Charged side chains that are comfortable in water make a difficult binding site, because a partner must compensate for the water it displaces. This site on an antibiotic biosynthesis monooxygenase from Pseudomonadota is mostly helical and rich in glutamate, aspartate, arginine and lysine, with only a few nonpolar side chains among them.

Target sequence: MKEVSAVAITLAKPGFEDKVGIALEALIAPTRQEKGMLQYEMHRDPKNPRSFVFIERWEDEEDFRVHCGSRHVEAYLKQTDGWIEHSVLYTLEKVA

Starting minibinder, 86 residues: RAKSYFIMFFLQALKRLDNSDKMTREELERLAKEIEDEFELFKKAQKRAREEAKDDEELVEEYKEQKKEVIILYKKAKEKAEKLLQ

Computed backbone of the complex, before any changes:
Amino acid sequence: MKEVSAVAITLAKPGFEDKVGIALEALIAPTRQEKGMLQYEMHRDPKNPRSFVFIERWEDEEDFRVHCGSRHVEAYLKQTDGWIEHSVLYTLEKVA
Amino acid sequence: RAKSYFIMFFLQALKRLDNSDKMTREELERLAKEIEDEFELFKKAQKRAREEAKDDEELVEEYKEQKKEVIILYKKAKEKAEKLLQ
């Protein structure tokens, strides 16, 4: 069993940062109920409040991929369609 | 319209394959492996998602439609990668 580290970065379009933040925050409770969730922490850049960063750890790749395709993540994507300027997902292997 | 993570993965893989003349052979081989590995993960994740949806008919139907689209995209990406690596 190999843990997965992930960093998800979301940049809201100007004027949508508060709406996007609310939508992202709504992911926290259902995600913490998922099998294999070890760490799921939402951050916002104080120098660029349109930018949000999730720092995540999951027990394995299967658990992480189930999260990526989960109902709450898909609902988030549908809700925020048109509000996001850019998003990036880094799926990482811990080196040290 | 926003698409699920798996649909977006295979759509992006197809875009990269459409621009394969800008890829080294090593990069193309790595992408072909990513396509296979991601599809295996999709199958495992889909099975779990379907089991967790149980009696939610709307959610089950959404997963069925996603599965159909993912399979189509995967087959296209797999076939294209194989031809480029010949």
């Amino acid at each position: 069993m190999k843990e997965v580290s992930a960093v998800a970065i979301t940049l809201a379009k100007p004027g949508f940062e508060d709406k996007v933040g609310i939508a992202l925050e709504a992911l926290i409770a259902p995600t913490r109920q998922e099998k294999g969730m070890l760490q799921y922490e939402m951050h916002r850049d104080p120098k660029n409040p349109r930018s949000f960063v999730f720092i995540e750890r999951w027990e394995d790749e299967e658990d992480f991929r189930v999260h990526c395709g989960s109902r709450h993540v898909e609902a988030y994507l549908k809700q925020t369609d048109g509000w996001i300027e850019h998003s990036v997902l880094y799926t990482l292997e811990k080196v040290a | 319209r926003a698409k699920s993570y798996f649909i977006m993965f295979f759509l992006q893989a197809l875009k990269r394959l459409d621009n394969s003349d800008k890829m080294t052979r090593e990069e193309l081989e790595r992408l072909a492996k990513e396509i296979e590995d991601e599809f295996e993960l999709f199958k495992k994740a889909q099975k779990r998602a379907r089991e967790e949806a149980k009696d939610d008919e709307e959610l089950v139907e959404e997963y069925k439609e996603q599965k159909k689209e993912v399979i189509i995209l995967y087959k296209k990406a797999k076939e294209k990668a194989e031809k480029l690596l010949q």

All complexes described here are computed models, and the binding outcomes are predicted from them, not measured. Each mutation is made in the binder, on the best design so far, called the reference. The starting design is the first reference.

## Mutant 1: F6Y

F6Y is expected to reduce affinity. In the reference, F6 in binder helix 1 rests against target R65. Tyrosine adds only a hydroxyl, which may be hard to accommodate here, but the mutant has no reliably modelled binding position to confirm this.

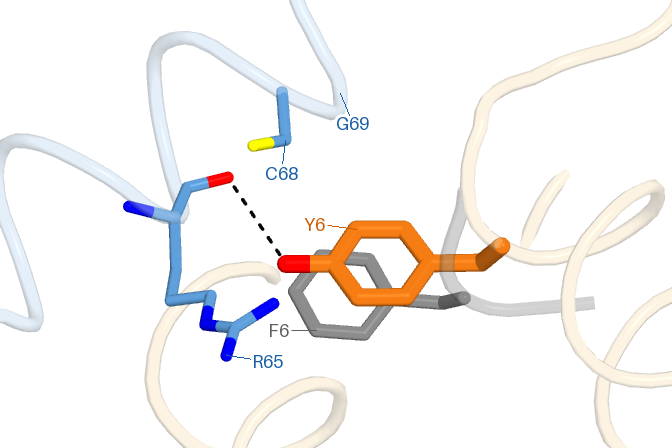
F6Y, with the old side chain in gray, the new one in orange, and target R65, C68 and G69 in blue. Each close-up shows one of several predicted models, with close polar atoms joined by dashes; some don't hold up in repeat predictions, and the text doesn't count them.

## Mutant 2: K3L

K3L is expected to reduce affinity sharply. K3, in the binder's N-terminal loop, only grazes target L77. Leucine removes a positive charge and leaves the binder's placement uncertain, and so slight an original contact does not explain the loss.

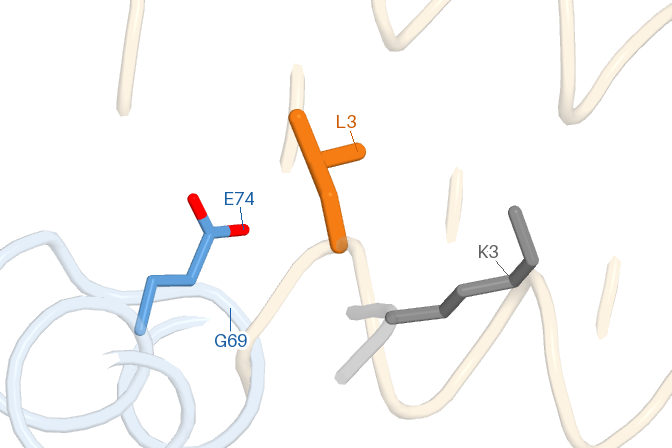
K3L laid onto the reference pose, with target G69 and E74.

## Mutant 3: Y5M

A large reduction in affinity is expected from Y5M. Binder Y5, in helix 1, hydrogen-bonds to target R65 and lies against R65, C68 and L89. Flexible methionine has neither the ring nor the hydroxyl and probably cannot reproduce that fit, though its own contacts are unresolved.

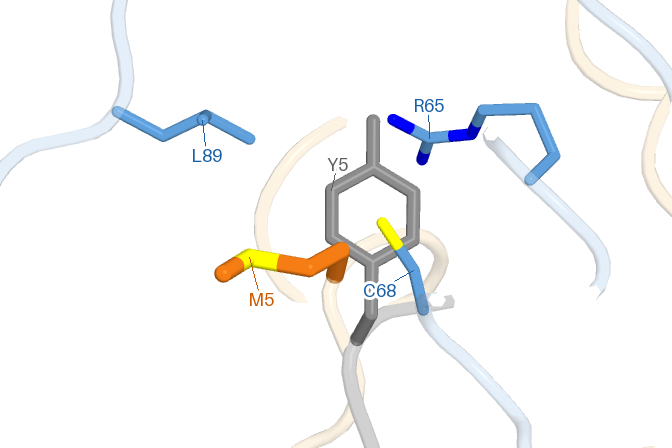
Y5M beside target R65, C68 and L89.

## Mutant 4: E52M

E52M is expected to reduce affinity greatly. Binder E52, in helix 2, has no persistent contact with the target, and the methionine mutant gives no dependable complex. The contacts offer no explanation.

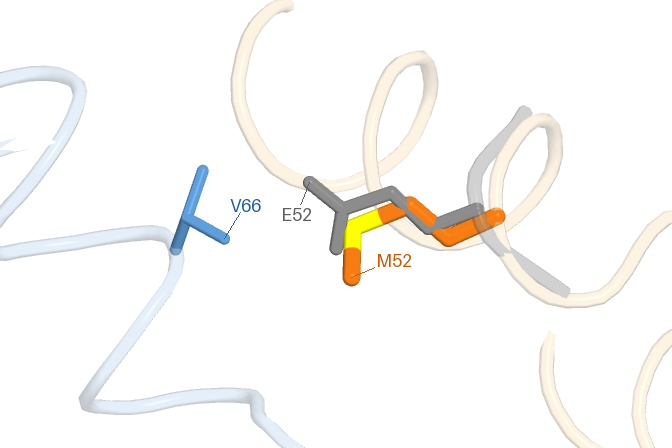
E52M near target V66.

## Mutant 5: Y5W

With Y5W, affinity is expected to fall steeply. Tryptophan keeps position 5 aromatic, but it is bulkier and lacks the hydroxyl. It may fit poorly where tyrosine meets target R65, C68 and L89, although the model is too uncertain to show how.

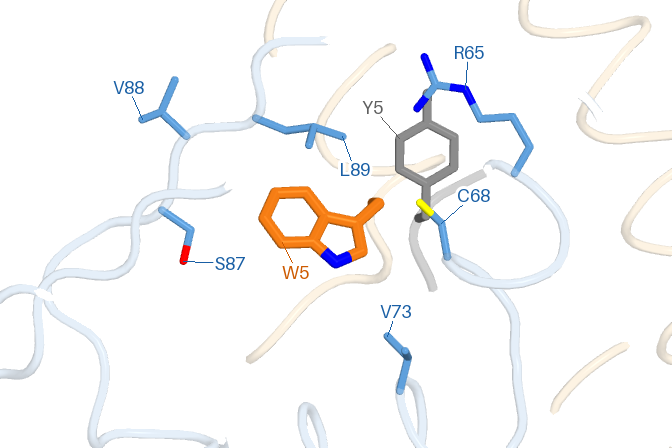
Y5W with target R65, C68, V73, S87, V88 and L89.

## Mutant 6: F6D

F6D is expected to reduce affinity. Aspartate could in principle pair with target R65, but no convincing bound arrangement emerges. Since tyrosine also falls short, position 6 seems to prefer a wholly nonpolar ring against that arginine.

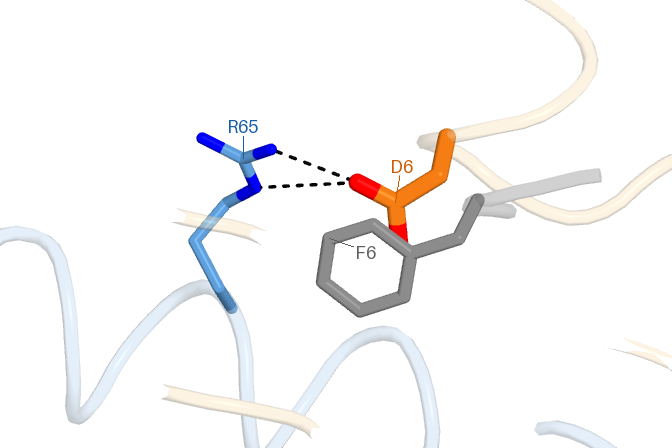
F6D next to target R65.

## Mutant 7: Y5F

Y5F is expected to reduce affinity markedly. Only the hydroxyl is removed, and with it the side chain's ability to hydrogen-bond to target R65, yet the binder can no longer be placed with confidence. All three replacements of Y5 lack this group, which suggests that it matters alongside the ring.

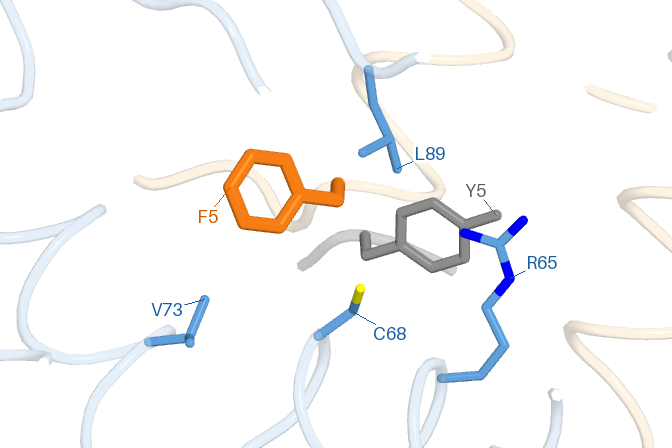
Y5F among target R65, C68, V73 and L89.

## Mutant 8: A53Y

A53Y is expected to enhance affinity greatly. Alanine at this helix 2 position makes no lasting target contact, whereas tyrosine reaches target S70 and R71 and hydrogen-bonds to the R71 backbone. A ring with a polar tip plausibly suits this spot by supplying both packing and a backbone partner.

Elsewhere, the backbone of binder A2 gains a hydrogen bond to target D81, and binder Y63 settles on target G69 and bonds to its backbone. A53Y is carried forward into the reference.

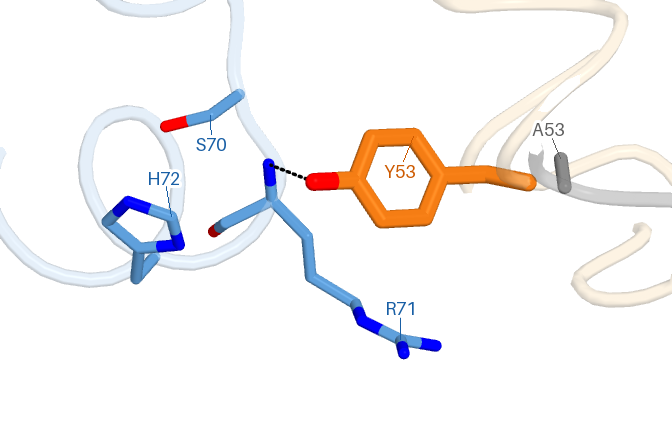
A53Y with target S70, R71 and H72.

## Mutant 9: R50L

Added to A53Y, R50L is expected to enhance affinity. Neither residue at this helix 2 position steadily touches the target, so the effect is probably indirect, perhaps through the binder's own packing. The backbone of binder R1 gains a hydrogen bond to target D81, and binder E38 leans on target R65. Binder Y63 loses its packing against target G69 but gains a bond to the R71 backbone. The reference now carries A53Y+R50L.

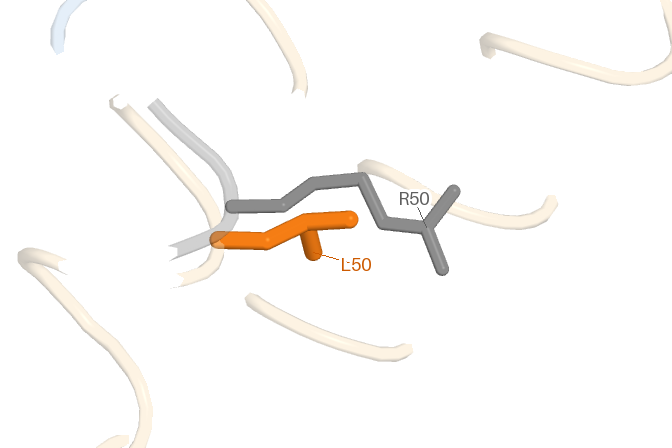
R50L, with no target residue close enough to be drawn.

## Mutant 10: A49L

Enhanced affinity is expected from A49L. Alanine at this helix 2 position has no stable contact, while leucine extends to target V66 and G69. Covering this small nonpolar patch apparently outweighs the loss of hydrogen bonds from binder Y63 to the target R71 backbone and from binder Q66 to target E74. The reference becomes A53Y+R50L+A49L.

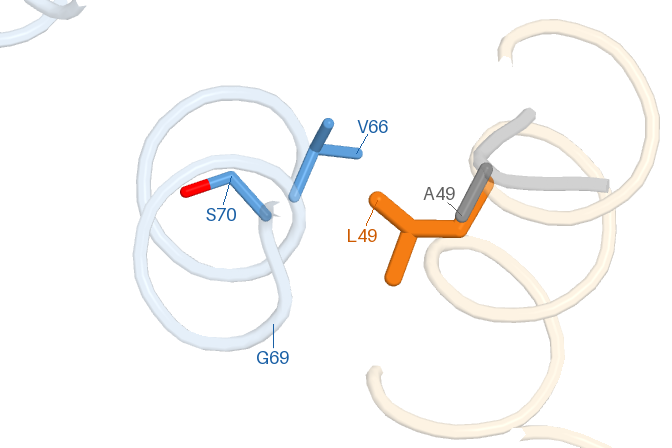
A49L with target V66, G69 and S70.

## Mutant 11: E52Q

E52Q is expected to leave affinity essentially unchanged. Glutamate and glutamine both just brush target V66, so the negative charge looks dispensable in this reference. Methionine's earlier loss might reflect a need for polarity, but it comes from a different background. E52 stays.

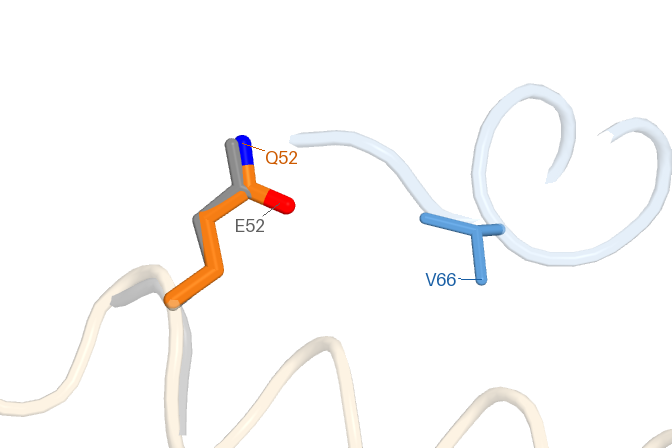
E52Q beside target V66.

## Mutant 12: L41G

Little change in affinity is expected from L41G. Binder L41, in helix 2, lies across target E61, E62 and R65, whereas glycine hardly reaches R65. Binder Y5 also loses its hydrogen bond and packing with R65. The contacts do not explain this tolerance, which cautions against attributing the value of Y5 to that bond alone. The reference keeps L41.

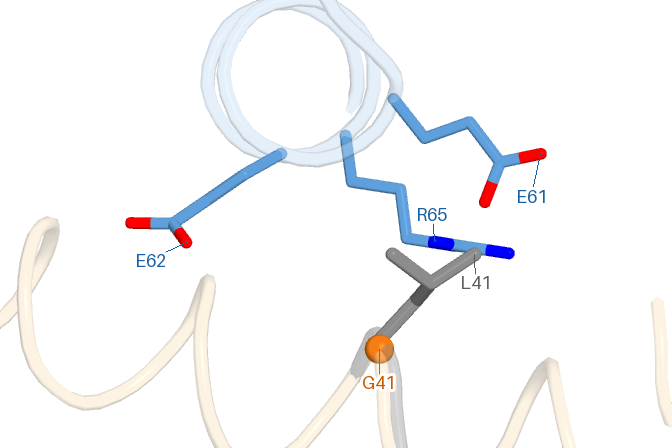
L41G opposite target E61, E62 and R65.

## Mutant 13: R48N

R48N is expected to reduce affinity severely. Binder R48, in helix 2, forms salt bridges with target E62 and D63 and presses against E62 and V66. The shorter, neutral asparagine manages only a hydrogen bond to target E62. Losing reach and charge at this acidic pair seems to cost far more than is gained by relieving repulsion from target K35.

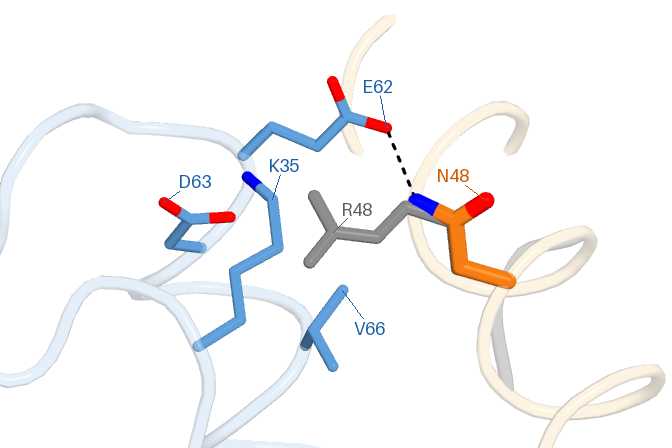
R48N with target K35, E62, D63 and V66.

## Mutant 14: A45V

For A45V, the expectation is reduced affinity. Binder A45, in helix 2, sits against target R65 and V66, and valine touches target E62 as well. However, binder A2 loses its hold on target D81, binder Y5 loses its hydrogen bond to R65, and binder E38 approaches the like-charged target E61. Although binder Y63 regains packing on target G69, the branched side chain probably nudges the binder into a poorer fit.

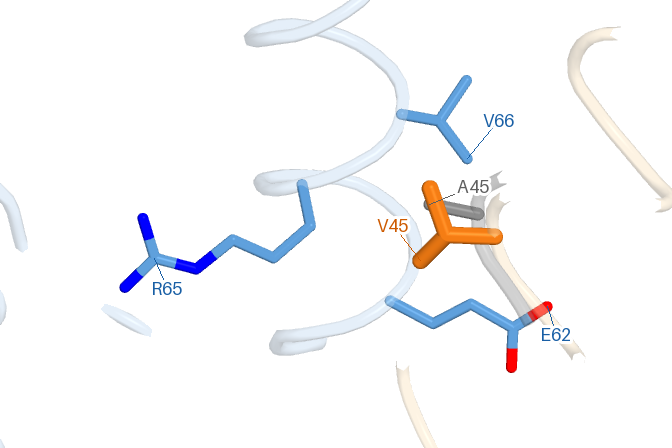
A45V facing target E62, R65 and V66.

## Mutant 15: L59K

Affinity is expected to hold about steady with L59K. Lysine at this helix 3 position preserves leucine's contact with target R71 and adds a salt bridge to target E74, while binder Y63 and Q66 recover hydrogen bonds. However, the lysine lies near target K78, and binder E62 nears target E74. These repulsions may cancel the gains, and L59 is retained.

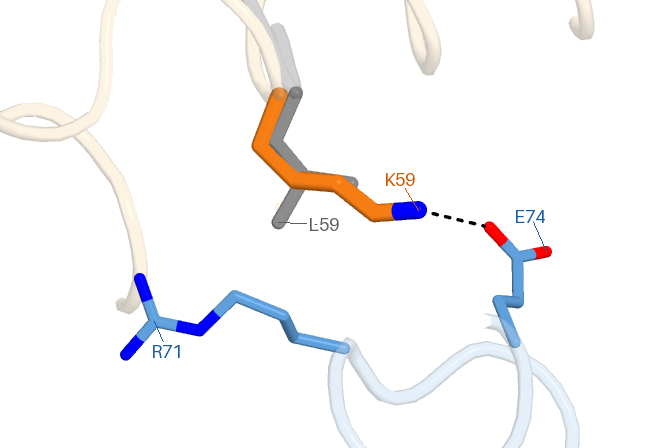
L59K with target R71 and E74.

## Mutant 16: Y63K

Y63K is expected to make no appreciable difference to affinity. Lysine keeps this helix 3 position's hydrogen bond to the target G69 backbone and adds a salt bridge with target E74. Meanwhile, binder K3 replaces A2 against target L77 and D81, pairing with the aspartate. The exchange appears roughly even, and the mutation is not kept.

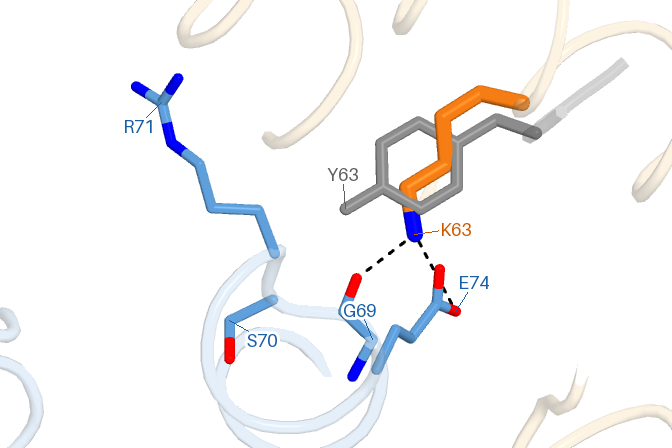
Y63K near target G69, S70, R71 and E74.

## What the predictions favor

The best design overall is A53Y+R50L+A49L, which has a confidently modelled interface and is expected to bind far more strongly than the start.

Its sequence: RAKSYFIMFFLQALKRLDNSDKMTREELERLAKEIEDEFELFKKAQKRLLEEYKDDEELVEEYKEQKKEVIILYKKAKEKAEKLLQ

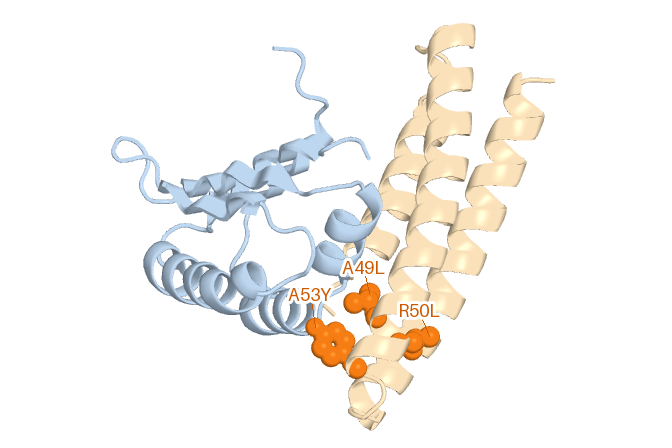
The whole final complex, with the target in pale blue, the binder in pale orange, and side chains that differ from the start as orange spheres.

The predictions favor a binder that meets target R65 with two aromatic residues: tyrosine at position 5, which also covers target C68 and L89, and phenylalanine at 6. Along binder helix 2, they favor a small alanine at 45, arginine at 48 for target E62 and D63, leucine at 49 over target V66 and G69, and tyrosine at 53 against target S70 and R71. Leucine at 50 appears to help indirectly.

Binder positions 41, 59 and 63 each tolerate the one replacement tried, and 52 accepts glutamine, but extra salt bridges to target E74 bring no clear predicted gain. The changes to avoid are replacing Y5, making position 6 more polar, enlarging A45 to valine, and giving up the long, charged R48. K3L and E52M are also disfavored, for reasons the contacts do not reveal.